# A minibinder against an MJ0042 family finger-like protein

The target was an MJ0042 family finger-like domain-containing protein from Actinomycetes.

Target sequence: MNHLDGNALAGVFADTLGVEITTAIGQCGSCRRSFELARARASVTAMGAVMRCAGCDSTLAVIVDNGHERLVNLSGLAYIRVARP

Starting binder: ENLFVRVEFLGGYRFRLFFYDANFNELSTKGLRLLSVKKDKDGDLVRRYQFRDHMFVISPKELIIRYVKADEALLN

All structures and binding outcomes described here were computed predictions, not measurements.

## Side chains on strands 6 and 1

In round 1, the binder substitution L63→V was predicted to weaken binding relative to the starting design. On strand 6, L63 had paired its backbone with target V82 and rested against target V19. The variant could not be placed reliably on the target, but valine's shorter reach may have loosened that hydrophobic contact.

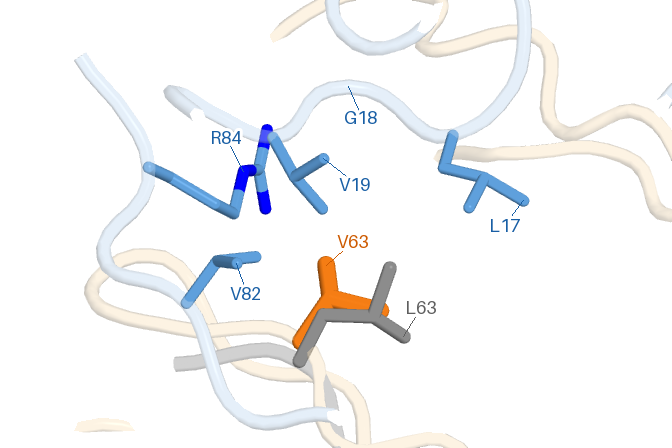
L63→V near target V19 and V82, with the old side chain in gray, the new one in orange and target residues in blue. In every panel, a dashed line is a polar contact in that particular model; only those that persist from model to model count as bonds in the text.

Round 2 tried F4→W, which was predicted to impair binding severely. F4, on strand 1, had nestled against target V62, V64, L71, V72 and N73. No dependable complex emerged with tryptophan, whose larger ring was perhaps too bulky for this mostly hydrophobic patch.

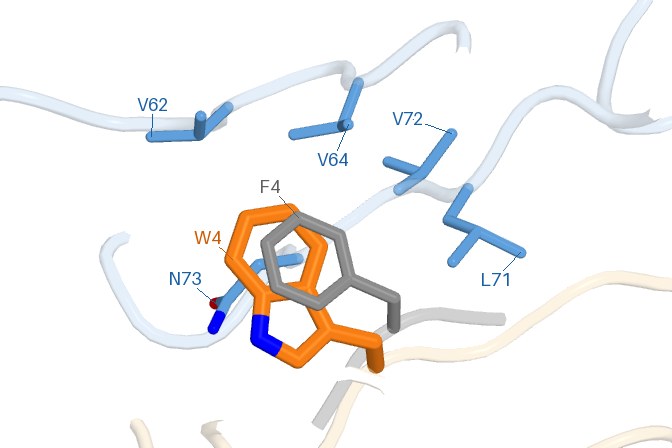
F4→W among target V62, V64, L71, V72 and N73.

R6→N, in round 3, was predicted to be very harmful. R6 had extended from strand 1 to target T16 and E69. Asparagine left the binding mode uncertain, and a short, neutral side chain plausibly suited the acidic E69 less than a long, positive one.

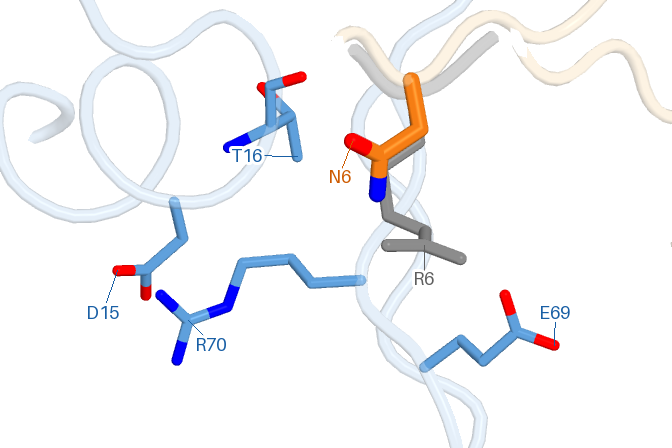
R6→N beside target T16 and E69.

With R66→W in round 4, binding was predicted to weaken. R66 on strand 6 had lain against target Y79. Two aromatic rings can stack, but no trustworthy arrangement appeared here, possibly because the rigid tryptophan lacked room.

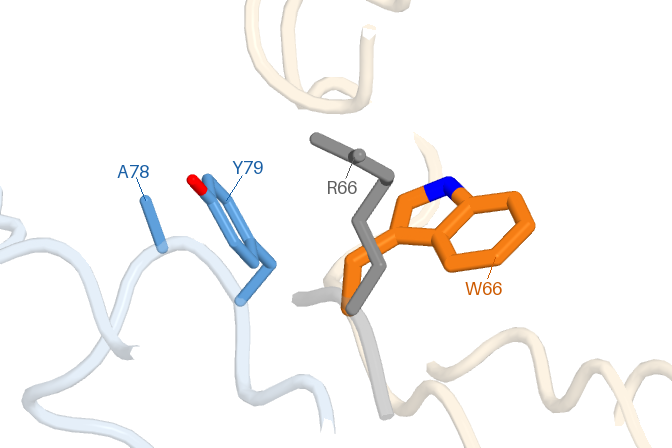
R66→W near target A78 and Y79.

## The N-terminal loop and the strand 6 edge

Round 5 introduced L3→M and was predicted to impair binding. Both residues made the same backbone hydrogen bond from the binder's N-terminal loop to target N73, so the contacts did not explain the difference.

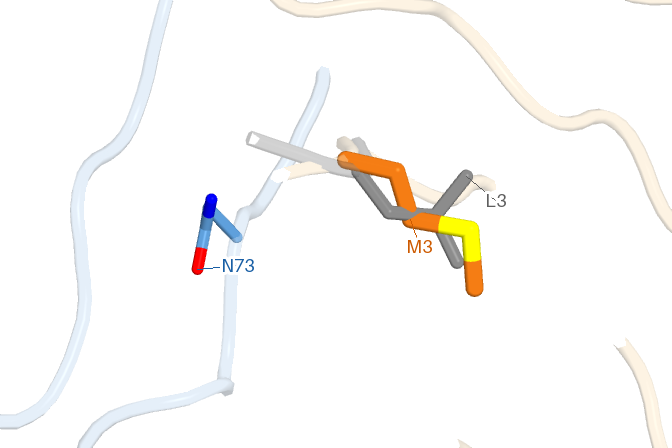
L3→M next to target N73.

Round 6 combined K61→Q + I64→Y, a pair predicted to weaken binding greatly. Loop residue K61 had shared a backbone hydrogen bond with target R84, while I64 on strand 6 had leaned on target R81. The variant's placement was unreliable. Tyrosine may have crowded R81, but neither substitution was tested alone.

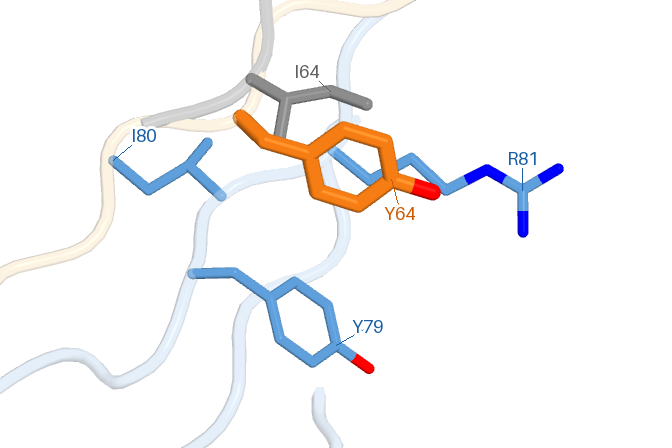
I64→Y alongside target Y79, I80 and R81.

In round 7, L3→V was predicted to be harmful. The model could not settle on a complex, leaving the fate of the backbone bond to target N73 unknown. Since flexible methionine and β-branched valine both trailed leucine, its particular shape may have suited this loop.

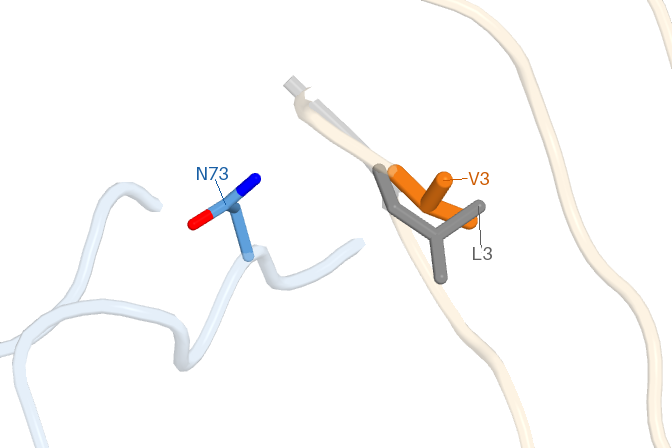
L3→V next to target N73.

E62→R + R66→Y, in round 8, was predicted to impair binding sharply. On strand 6, E62 had formed a salt bridge with target R81, and R66 had touched target Y79. No convincing complex remained. Putting a positive charge opposite R81 was a plausible cause, although the effects of the two substitutions could not be separated.

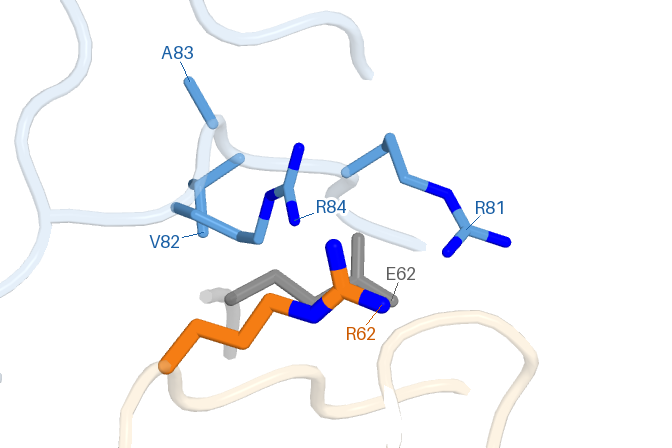
E62→R near target R81 and R84.

Round 9 tested E62→L alone, and binding was predicted to weaken greatly. Leucine could offer target R81 a nonpolar surface but no salt bridge, and the variant had no well-defined bound position. Together with round 8, this suggested that the negative charge mattered.

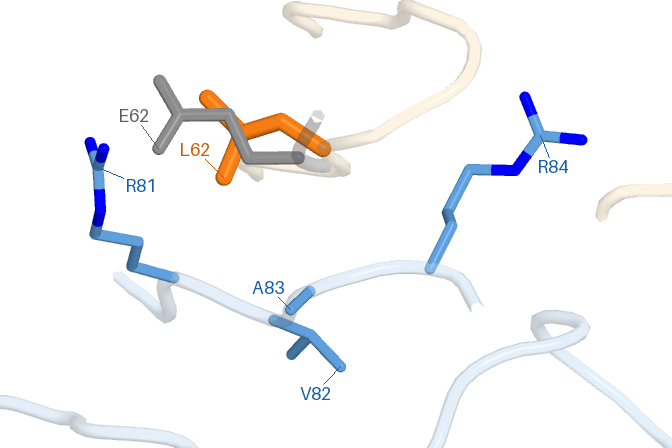
E62→L near target R81 and R84.

## Strand 1 beside the target helix

F9→E was predicted to be harmful in round 10. F9 on strand 1 had covered target G18 and R84. Glutamate might have been expected to attract that arginine, yet it gave no reliable complex, suggesting that a broad ring served better there than an opposite charge. The starting binder remained the best design so far.

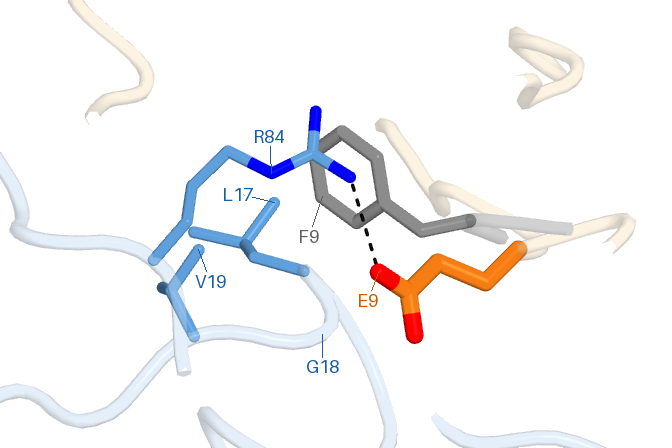
F9→E beside target G18 and R84.

Round 11 made V7→I, which was predicted to improve binding. Like valine, isoleucine bonded through its backbone to target T16 and touched target L17, while binder R6 gained contact with target L71. The extra carbon may have filled the space beside the target helix more fully. I7 was carried forward in the new best design so far.

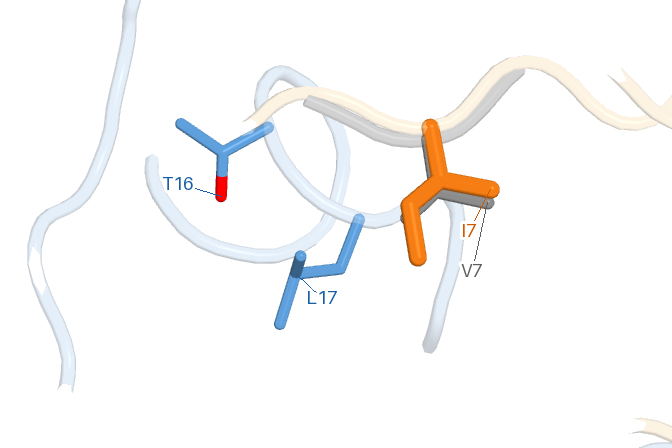
V7→I against target T16 and L17.

## Loop and helix positions at the rim

In round 12, D71→V was predicted to be very harmful. D71, in the binder's helix, had made no persistent contact with the target, and the variant could not be positioned with confidence. The contacts offered no explanation, and the substitution was dropped.

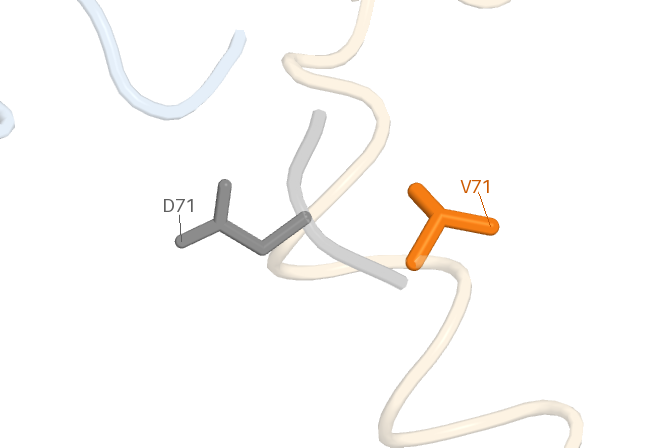
D71→V laid onto the earlier design's pose, with no target residue close enough to be drawn.

G12→K, in round 13, was predicted to strengthen binding. Glycine at this loop position had no lasting target contact, whereas K12 and its neighbor G11 both made backbone hydrogen bonds to target R84. Binder E62 also gained packing against target R81, and binder A70 against target A78, while binder E1 lost its bond to target N73. Because the new hydrogen bonds used the backbone, lysine may have acted by reshaping the loop more than through its charge. K12 joined I7 in the best design so far.

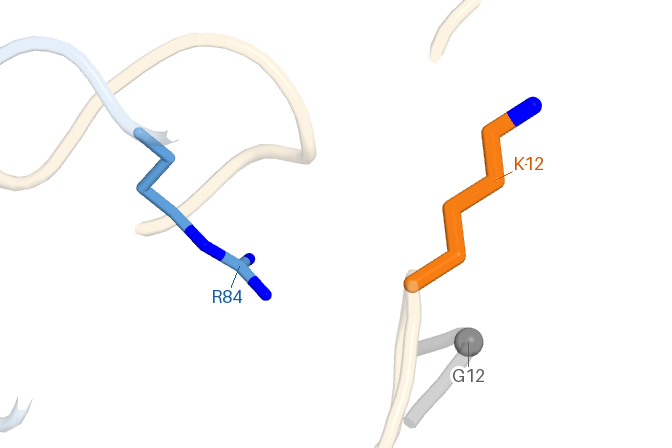
G12→K near target R84.

Round 14 paired R66→G + D71→V and was predicted to improve binding. Where R66 had pressed on target Y79, G66 only grazed target A78 and Y79. Binder position 71 traded a glancing contact with target R32 for one with target Y79. Meanwhile, binder Y67 gained a hydrogen bond to the backbone of target S75 and settled against target L77 and A78. Binder G11 and K12 lost their bonds to target R84, and binder H54 lost contact with target S75.

Removing the arginine may have let the end of strand 6 sit closer, but R66→G was never tested alone, so the gain belonged to the pair. Both were carried forward, including the valine that had fared so poorly in round 12. A substitution's result in one background was thus a poor guide to another.

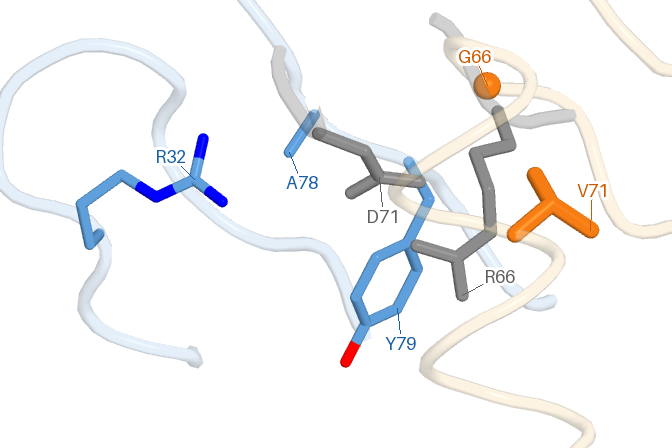
R66→G + D71→V with target R32, A78 and Y79.

## Strand 1 and the surroundings of target R84

In round 15, V5→I was predicted to be harmless, leaving binding about level with the best design so far. Either residue paired the backbone of strand 1 with target V72, an interaction that probably tolerated both β-branched side chains. V5 stayed.

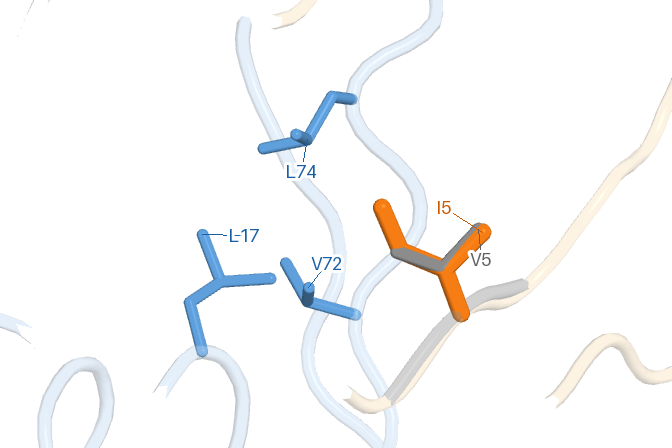
V5→I near target L17, V72 and L74.

F4→M + K61→A, in round 16, was predicted to impair binding severely. F4 had occupied the patch around target V62, V64 and L71, and K61 had bonded to the backbone of target R84. The variant yielded no credible complex. Loss of the ring would fit the sensitivity seen in round 2, but K61 had also changed in the unfavorable pair of round 6, so either substitution could have contributed.

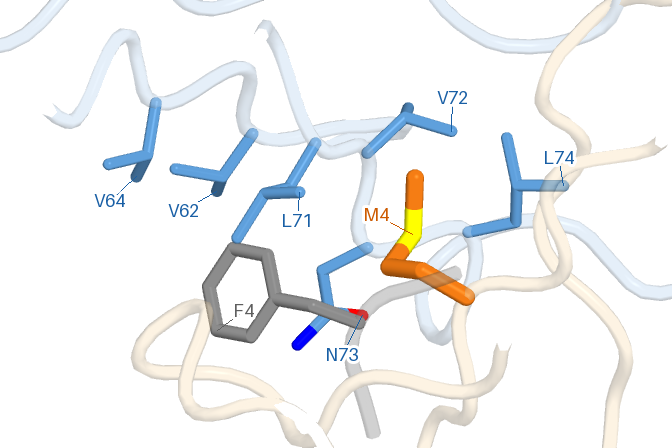
F4→M laid onto the earlier design's pose, among target V62, V64, L71, V72 and N73.

Round 17 applied I7→V and was predicted to leave binding essentially unchanged. The contacts with target T16 and L17 persisted, and binder G11 regained its backbone bond to target R84. Isoleucine's advantage in round 11 therefore seemed to depend on the rest of the sequence. The best design so far kept I7.

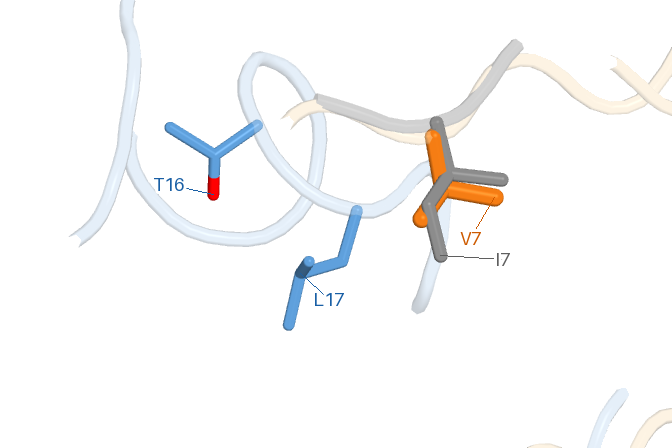
I7→V against target T16 and L17.

With I58→Y in round 18, binding was predicted to weaken greatly. I58 on strand 5 had only brushed target R84, whereas tyrosine lay against it and formed a hydrogen bond. Binder F9 also reached target L17, but binder F24 lost target M47 and binder L63 lost target V19. Accommodating the larger ring may have cost more in hydrophobic packing than it gained locally, and I58 was retained.

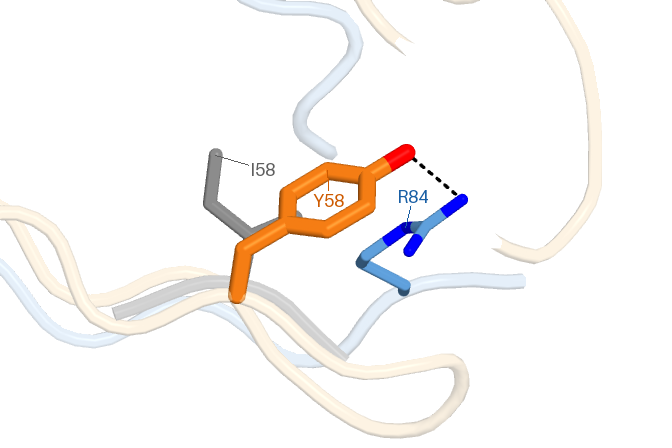
I58→Y beside target R84.

## The whole interface

The best design overall came from round 14 and carried V7→I + G12→K + R66→G + D71→V. It was predicted to bind far better than the starting binder, with a confidently modelled interface.

Final binder: ENLFVRIEFLGKYRFRLFFYDANFNELSTKGLRLLSVKKDKDGDLVRRYQFRDHMFVISPKELIIGYVKAVEALLN

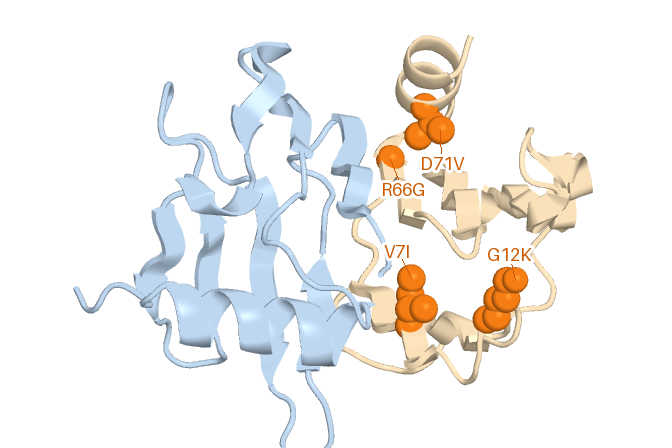
The final complex, with the target in pale blue, the binder in pale orange and side chains that differ from the start as orange spheres.

The predictions favored a binder that gripped this target through the backbones of two strands. Binder V5 and I7 paired with target V72 and T16, while binder K61, L63, I65 and Y67 paired with target R84, V82, I80 and A78, respectively.

Around strand 1, they favored leucine at binder position 3, phenylalanine at 4 and 9, arginine at 6, and valine or isoleucine at 5 and 7. On strand 6, they favored an acidic residue at 62 opposite target R81 and leucine at 63 against target V19. Binder Y20, F24, I64, I65 and Y67 supplied further aromatic and aliphatic packing, although none was varied alone. At the rim, lysine was preferred over glycine at 12, and glycine at 66 was favored together with valine at 71.

The changes to avoid, by these predictions, were adding bulky rings at binder positions 4, 58 or 66, shortening the side chains at 6 or 63, replacing the ring at 9 with an acid, and removing the negative charge at 62.